Changing a nanobody against a tetratricopeptide repeat protein

A glycine in the middle of a helix marks this site on a tetratricopeptide repeat protein from Pseudomonadota. Having no side chain, it leaves a low spot among its larger neighbors.

Target sequence: MDTLTHEQIKEFCQVGDGLLESGDYKAAIGQYNLAWELIPEPKNNWEAATWELTAIGDACFLGGFFISAKESLEYAMTCPDAIGNPFLHLRLGQALYERGETDRAADVLM

Starting nanobody (VHH): EVQLVESGGGLVQAGGSLRLSCVASGIGYQMYVMAWYRQPPGNERDWVATIDDKRTRYADSVKGRFTVSRDNAKNTLYLQMNSLEPEDTATYYCWDAVDKIWGQGTLVTVSS

Folding the sequences together gives this model.
Amino acid sequence: MDTLTHEQIKEFCQVGDGLLESGDYKAAIGQYNLAWELIPEPKNNWEAATWELTAIGDACFLGGFFISAKESLEYAMTCPDAIGNPFLHLRLGQALYERGETDRAADVLM
Amino acid sequence: EVQLVESGGGLVQAGGSLRLSCVASGIGYQMYVMAWYRQPPGNERDWVATIDDKRTRYADSVKGRFTVSRDNAKNTLYLQMNSLEPEDTATYYCWDAVDKIWGQGTLVTVSS
Repeated sequence: MDTLTHEQIKEFCQVGDGLLESGDYKAAIGQYNLAWELIPEPKNNWEAATWELTAIGDACFLGGFFISAKESLEYAMTCPDAIGNPFLHLRLGQALYERGETDRAADVLM
Repeated sequence: EVQLVESGGGLVQAGGSLRLSCVASGIGYQMYVMAWYRQPPGNERDWVATIDDKRTRYADSVKGRFTVSRDNAKNTLYLQMNSLEPEDTATYYCWDAVDKIWGQGTLVTVSS
């Protein structure tokens, strides 16, 4: 990933983080999706993919968009350094629970 | 179902201007974070500009020449393109970054 692309991804993430802190969840999701679009293909080869999908999933969860939260967090689980990430496991488990998928939620939270 | 339809593309001489529009359709739809992208012939899609409720942002290659705006009452996104250069030749796409919906694109050709 070249330096200019990496810097642009960080800028979108920083804007998203500020929006998330102020409770503007839809706007935060939009900024994180902009960052996701900049990640080079195949996106699942990059640590940035794990970061962005986790950020998207977190913002979706906090905003009450549990289907989108689950989808983003499940994809993040297939990306670099996802296995063993406590926050990713916690948030995915929470999203699954909110959707009524309690057996899967228990499995992820182990 | 929400659809985004771009218009306003065409052939223009270098130094000229064009204004692109992107009209969203769909009951209950509102724009939150919208963007313009462009795909030069034979190249990957590049980010051009973004607008949300608080700010606009631009790729370095278009700063000072392009202006993104929107009219929320009409669910319409705009891109004013001034001082066009041949390297601005591309298919321009609008994108809803929240719902991840792409328009079908409008072709802009800038001749020297």

Every structure and outcome here comes from computer prediction, so effects on binding are plausible estimates and not measurements. Numbering runs sequentially along each chain, with no antibody scheme.

The glycine is the target's Gly30. The binder covers it with Val33 of CDR1 and Ala97 of CDR3, while its Trp95 lies across target Asn33, Leu34 and Glu37. CDR2 and framework Trp47 reach a second helix, which bears target Gln8, Glu11, Phe12 and Val15. Each mutant is made from the running best and compared with it, and all changes are in the binder.

1. R57N is predicted to be neutral. Arg57 in CDR2 forms a salt bridge with target Glu11, whereas the shorter, uncharged asparagine only grazes Glu11 and Phe12. The bridge seems dispensable, perhaps because water competes well for exposed charges. The starting design remains the running best.

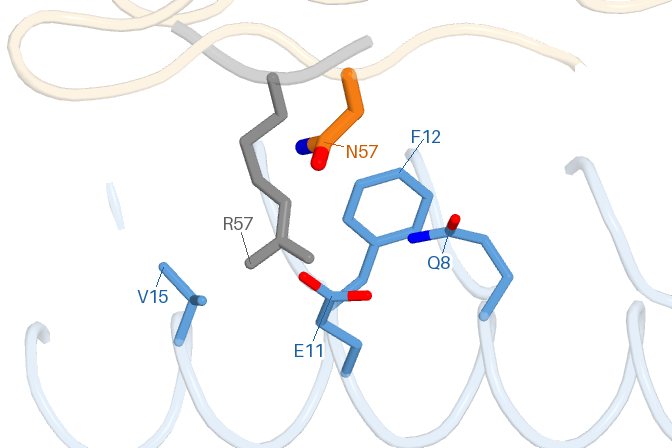
R57N near target Glu11 and Phe12, with the old side chain gray, the new one orange and target residues blue. Here and below, any dashes link polar atoms that lie close in one sampled model; the text follows the consensus of the predictions, so the two can differ.

2. Y32W/V98Y also comes out neutral in the prediction. Binder positions 32 (CDR1) and 98 (CDR3) rest against target Lys26 before and after, and Tyr98 additionally reaches Ile29. The extra aromatic surface brings no evident gain, and neither change is kept.

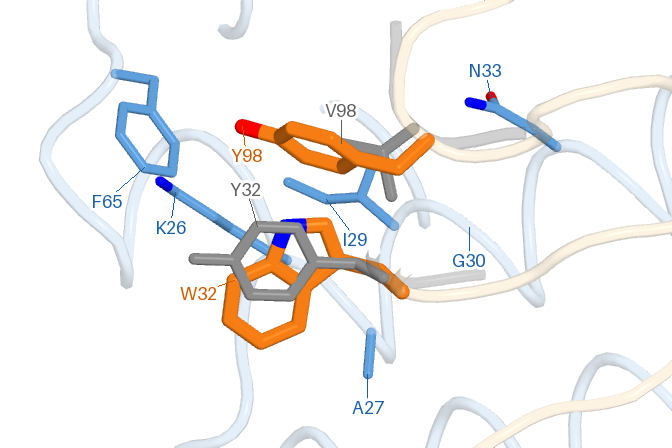
Y32W/V98Y beside target Lys26 and Ile29.

3. K100R is predicted to be beneficial and gives a new running best. Lysine and arginine at this CDR3 position both touch target Asn33, so the contacts do not explain the gain. Arginine's broad, positively charged tip may better suit a surface that includes target Glu37.

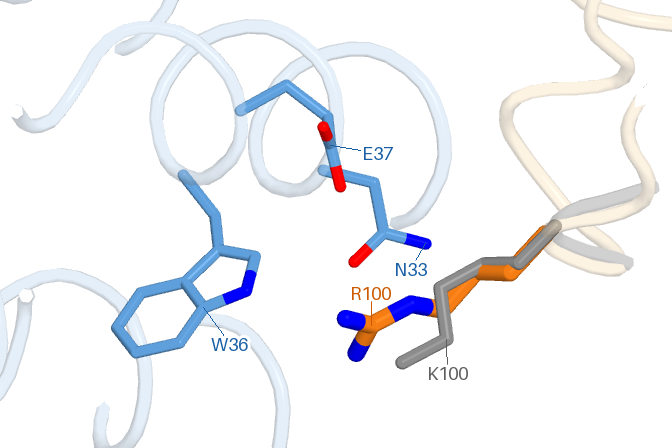
K100R with target Asn33, Trp36 and Glu37.

4. For Y32L/V33Y/T50I, the prediction is strongly deleterious. The binder can no longer be placed reliably, leaving no new contacts to read. In the running best, Val33 fits against target Ala27 and Gly30, and Thr50 of CDR2 against Leu34. A tyrosine could crowd that close approach, but the three changes cannot be separated.

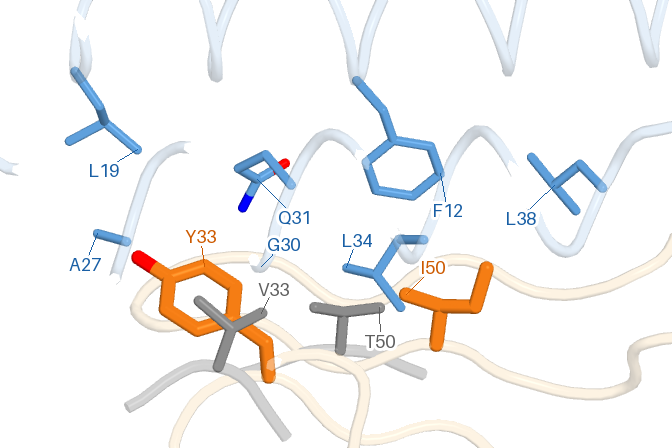
V33Y and T50I among target Ala27, Gly30, Gln31 and Leu34.

5. D52L/V98N is predicted to be deleterious. In CDR2, Leu52 trades aspartate's hydrogen bond with target Gln31 for nonpolar contact with Leu19 and Ala27. Asn98 adds a hydrogen bond to the backbone of target Lys26, and binder Tyr32 gains one to Asp24. Despite these additions the mutant is set aside. Burying polar groups is costly, which may offset the new bonds, though either change could be responsible.

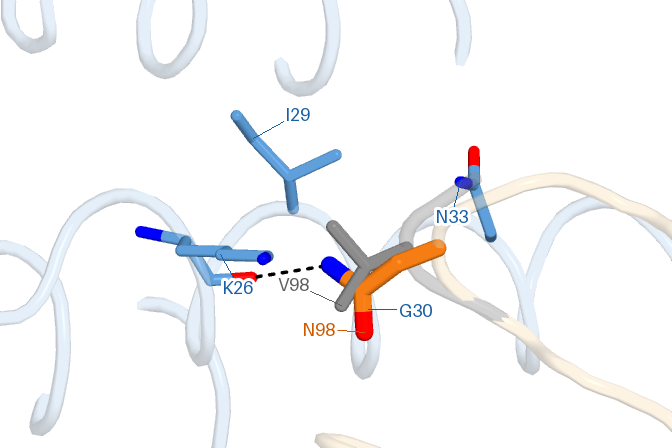
V98N beside target Lys26 and Ile29.

6. Q30K/T50N/R55S has a beneficial predicted effect, and all three changes carry forward. Binder position 30 in CDR1 makes no lasting contact either way, and Asn50 touches target Leu34 as threonine did. Ser55 in CDR2 gives up arginine's contact with Val15, while neighboring Lys54 settles against target Leu19. Binder Trp47 leaves Gln8 and Ala97 leaves Leu34. CDR2 may be sitting more comfortably, but no single change can take the credit.

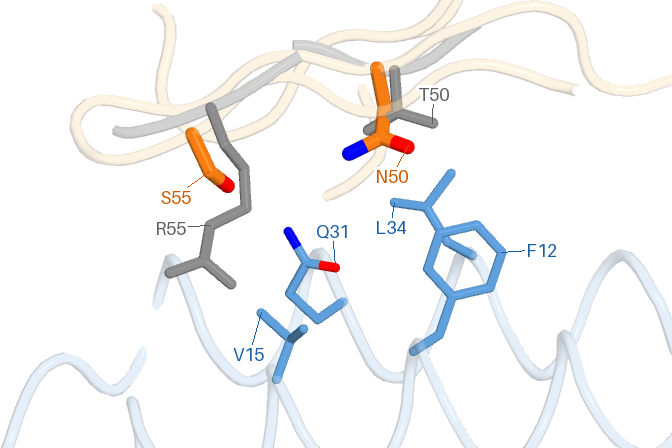
T50N and R55S near target Val15, Gln31 and Leu34.

7. N50F/W95Y is predicted to be strongly deleterious. Phe50 spreads from target Leu34 onto Phe12 and Gln31, while Tyr95 keeps Leu34 and Glu37 but lacks tryptophan's reach to Asn33. Other contacts appear, including binder Tyr37 with target Glu37, but Lys54 leaves Leu19. A ring at position 50 may displace the binder, or the smaller ring at 95 may cover its helix less well. Both changes are dropped.

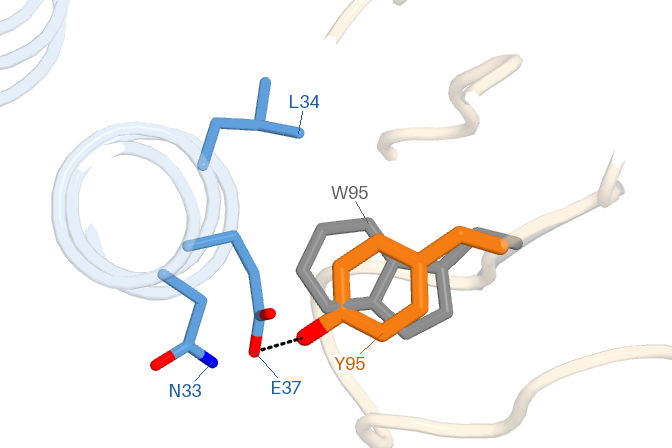
W95Y over target Asn33, Leu34 and Glu37.

8. With D52G/R57K the prediction is beneficial, and this mutant becomes the running best. Gly52 has no side chain to hydrogen-bond with target Gln31. Lys57 stays against Phe12 but lacks arginine's salt bridge to Glu11, and binder Trp47 regains Gln8. Evidently neither polar link is essential, and glycine may let the loop relax. In this design binder Lys54 also forms a salt bridge with target Asp24, as does Arg100 with Glu37.

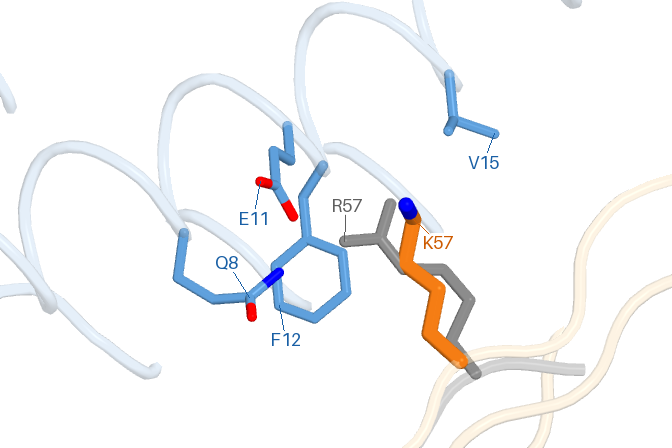
R57K near target Glu11 and Phe12.

9. K54P/K57R/R100Y is strongly deleterious in the model. Pro54 touches target Val15 and Leu19 but cannot pair with Asp24, which now has the like charge of binder Asp53 nearby. Tyr100 reaches target Trp36 and replaces the salt bridge to Glu37 with a hydrogen bond. Arg57 recovers Glu11 but leaves Phe12. The lost charge pairs plausibly outweigh the restored one, although proline may also strain CDR2.

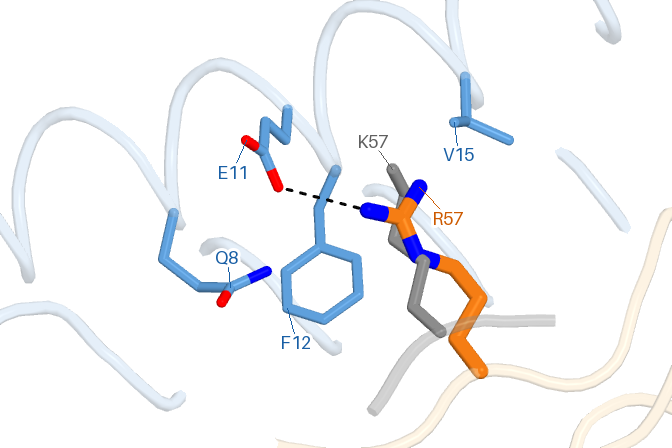
K57R near target Glu11 and Phe12.

10. A strongly deleterious effect is predicted for Y32E/N50L. No dependable binding arrangement emerges. The changes replace the ring beside target Lys26 with an acid, and the amide beside Leu34 with a branched hydrocarbon. Both sound like chemical matches, but this mutant cannot show which one causes the trouble.

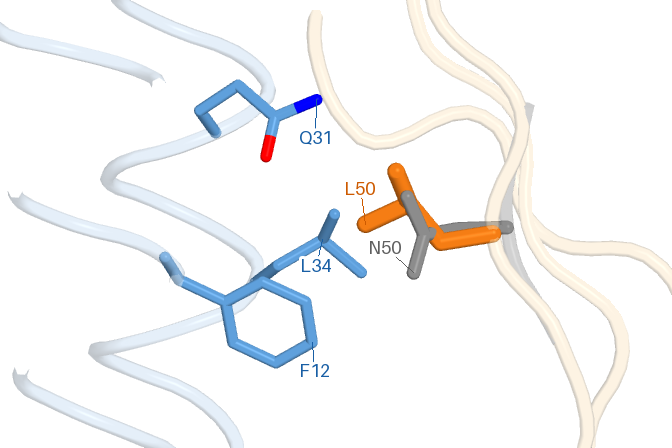
N50L, laid onto the earlier design's pose, with target Phe12, Gln31 and Leu34.

11. S55R alone is predicted to be strongly deleterious. Serine just brushes target Val15 and Gln31. Arginine lies against Val15, but binder Lys54 loses its bridge to Asp24 and Lys57 loses Phe12. A long, positive side chain between two lysines probably disturbs the loop, which suggests that R55S contributed to the gain in mutant 6.

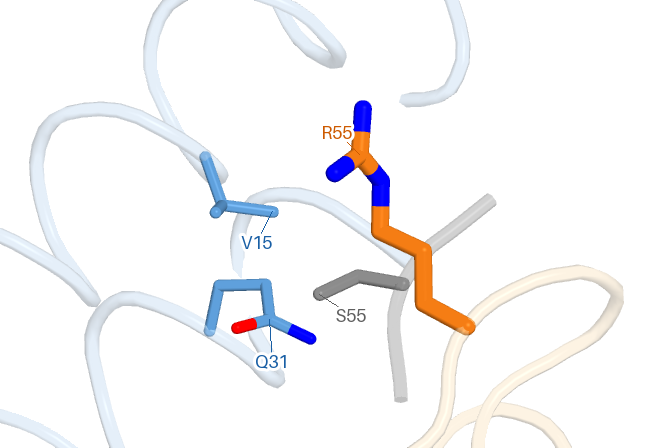
S55R beside target Val15 and Gln31.

12. W95D/A97L proves strongly deleterious in the prediction. The model finds no convincing way to dock it. Aspartate removes the broad ring over target Leu34 and would put a negative charge near Glu37. Leucine adds bulk where Ala97 sits against target Gly30 and hydrogen-bonds to Asn33 through its backbone. Either change could unseat CDR3.

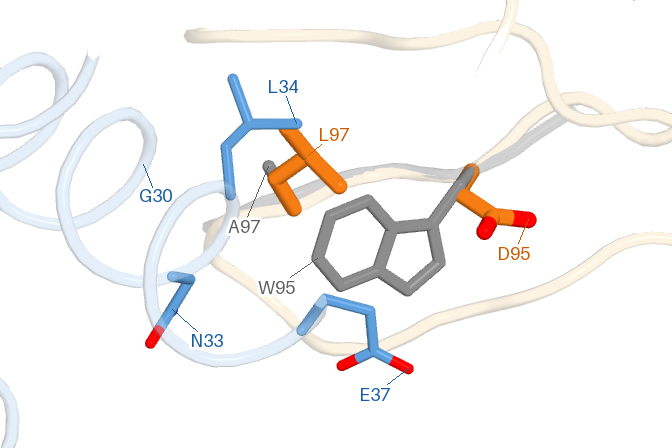
W95D/A97L, laid onto the earlier design's pose, with target Gly30, Asn33, Leu34 and Glu37.

13. N50G/W95Y/R100I is likewise predicted to be strongly deleterious. Gly50 lets go of target Leu34, and Tyr95 again misses Asn33. Ile100 touches Asn33 but has no charge to offer Glu37. Binder Ala97 picks up Leu34, while the bridge from Lys54 to target Asp24 disappears. With so much lost together, the blame cannot be divided.

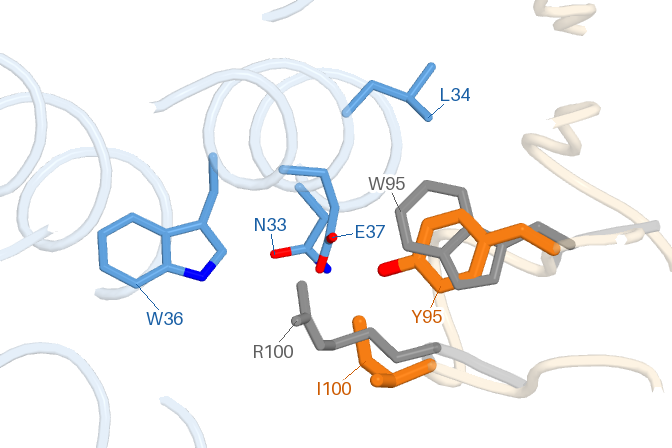
W95Y and R100I with target Asn33, Leu34, Trp36 and Glu37.

14. The predicted effect of N50T/R100L is strongly deleterious. Thr50 still touches target Leu34 and Leu100 still touches Asn33, but the salt bridges to Glu37 and, through binder Lys54, to Asp24 are gone. Every mutant so far that removes the charge at position 100 fares badly, which points toward that charge, though each carries other changes.

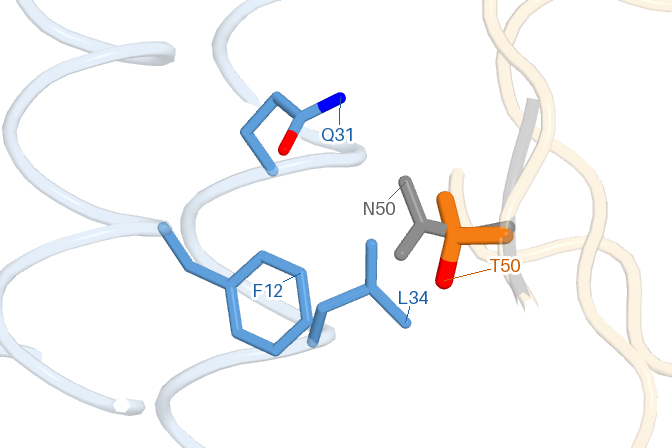
N50T among target Phe12, Gln31 and Leu34.

15. Y32E by itself is predicted to be neutral and is not kept. Glutamate rests against target Lys26 as tyrosine does, without forming a salt bridge. Position 32 therefore looks tolerant, and N50L becomes the likely cause of the loss in mutant 10.

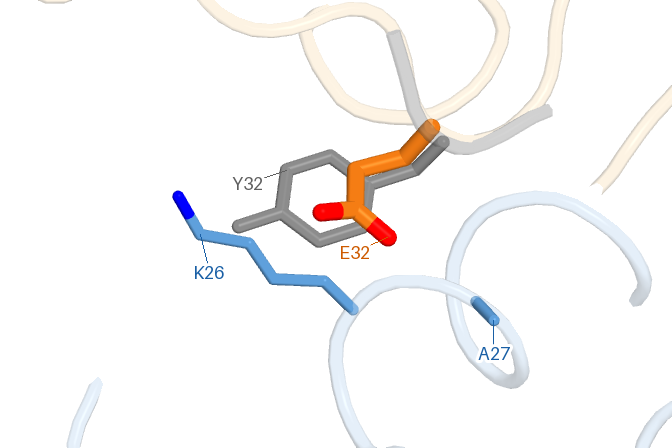
Y32E beside target Lys26 and Ala27.

16. V33F has a strongly deleterious predicted effect. The ring keeps valine's contacts with target Ala27 and Gly30 and extends to Gln31 and Leu34. However, binder Trp47 loses Gln8 and Lys54 loses its bridge to Asp24. A large side chain over this low spot probably wedges the binder out of position, as tyrosine may in mutant 4.

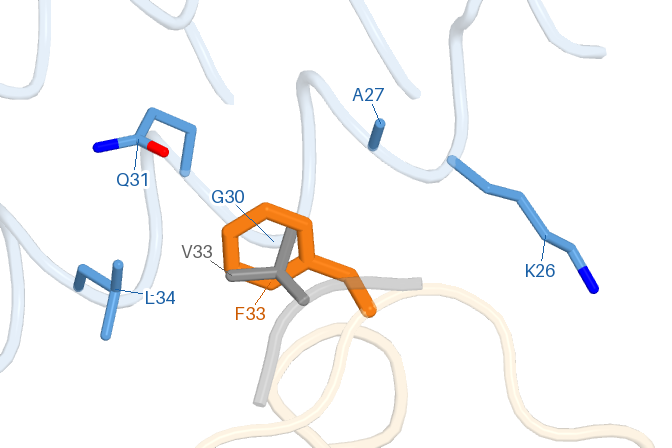
V33F over target Ala27, Gly30, Gln31 and Leu34.

17. N50R is predicted to be strongly deleterious. Asparagine fits against target Leu34, but with arginine there the complex has no trustworthy structure. The space beside Leu34 and Phe12 is probably too tight and nonpolar for a long, charged side chain. Limited room would also fit the results with leucine, isoleucine and phenylalanine.

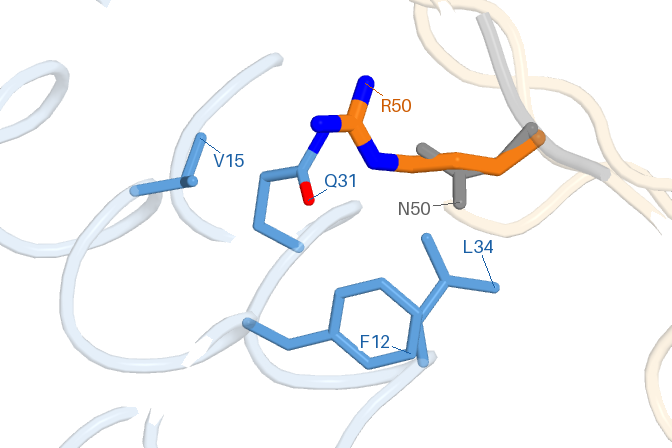
N50R with target Phe12, Gln31 and Leu34.

The best design overall is mutant 8, which carries Q30K/T50N/D52G/R55S/R57K/K100R. It is predicted to bind far better than the start, and its interface is modelled with confidence.

Final sequence: EVQLVESGGGLVQAGGSLRLSCVASGIGYKMYVMAWYRQPPGNERDWVANIGDKSTKYADSVKGRFTVSRDNAKNTLYLQMNSLEPEDTATYYCWDAVDRIWGQGTLVTVSS

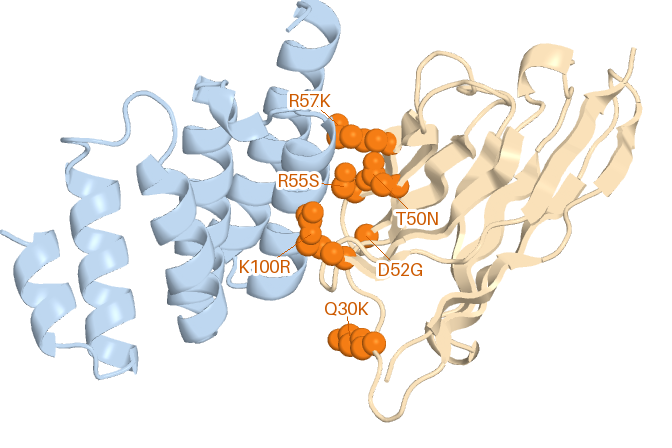
The whole final complex, with the target pale blue, the binder pale orange and side chains that differ from the start as orange spheres.

For this target, the predictions favor a close fit along the helix bearing Gly30. That means a small side chain at binder position 33 and compact asparagine at 50 beside target Leu34. Ala97 over target Gly30 and Trp95 across Asn33, Leu34 and Glu37 also appear worth keeping, although neither is tested alone.

Around that core, the predictions favor positive side chains facing the target's acids, with Arg100 at Glu37 and probably Lys54 at Asp24. Small residues at binder positions 52 and 55 accompany the gains, and Trp47 and Lys57 cover target Phe12. Position 32 is forgiving, and a salt bridge to target Glu11 is optional. They argue against an aromatic ring at 33, bulky side chains at 50, arginine at 55 and loss of the charge at 100, even when such changes add contacts.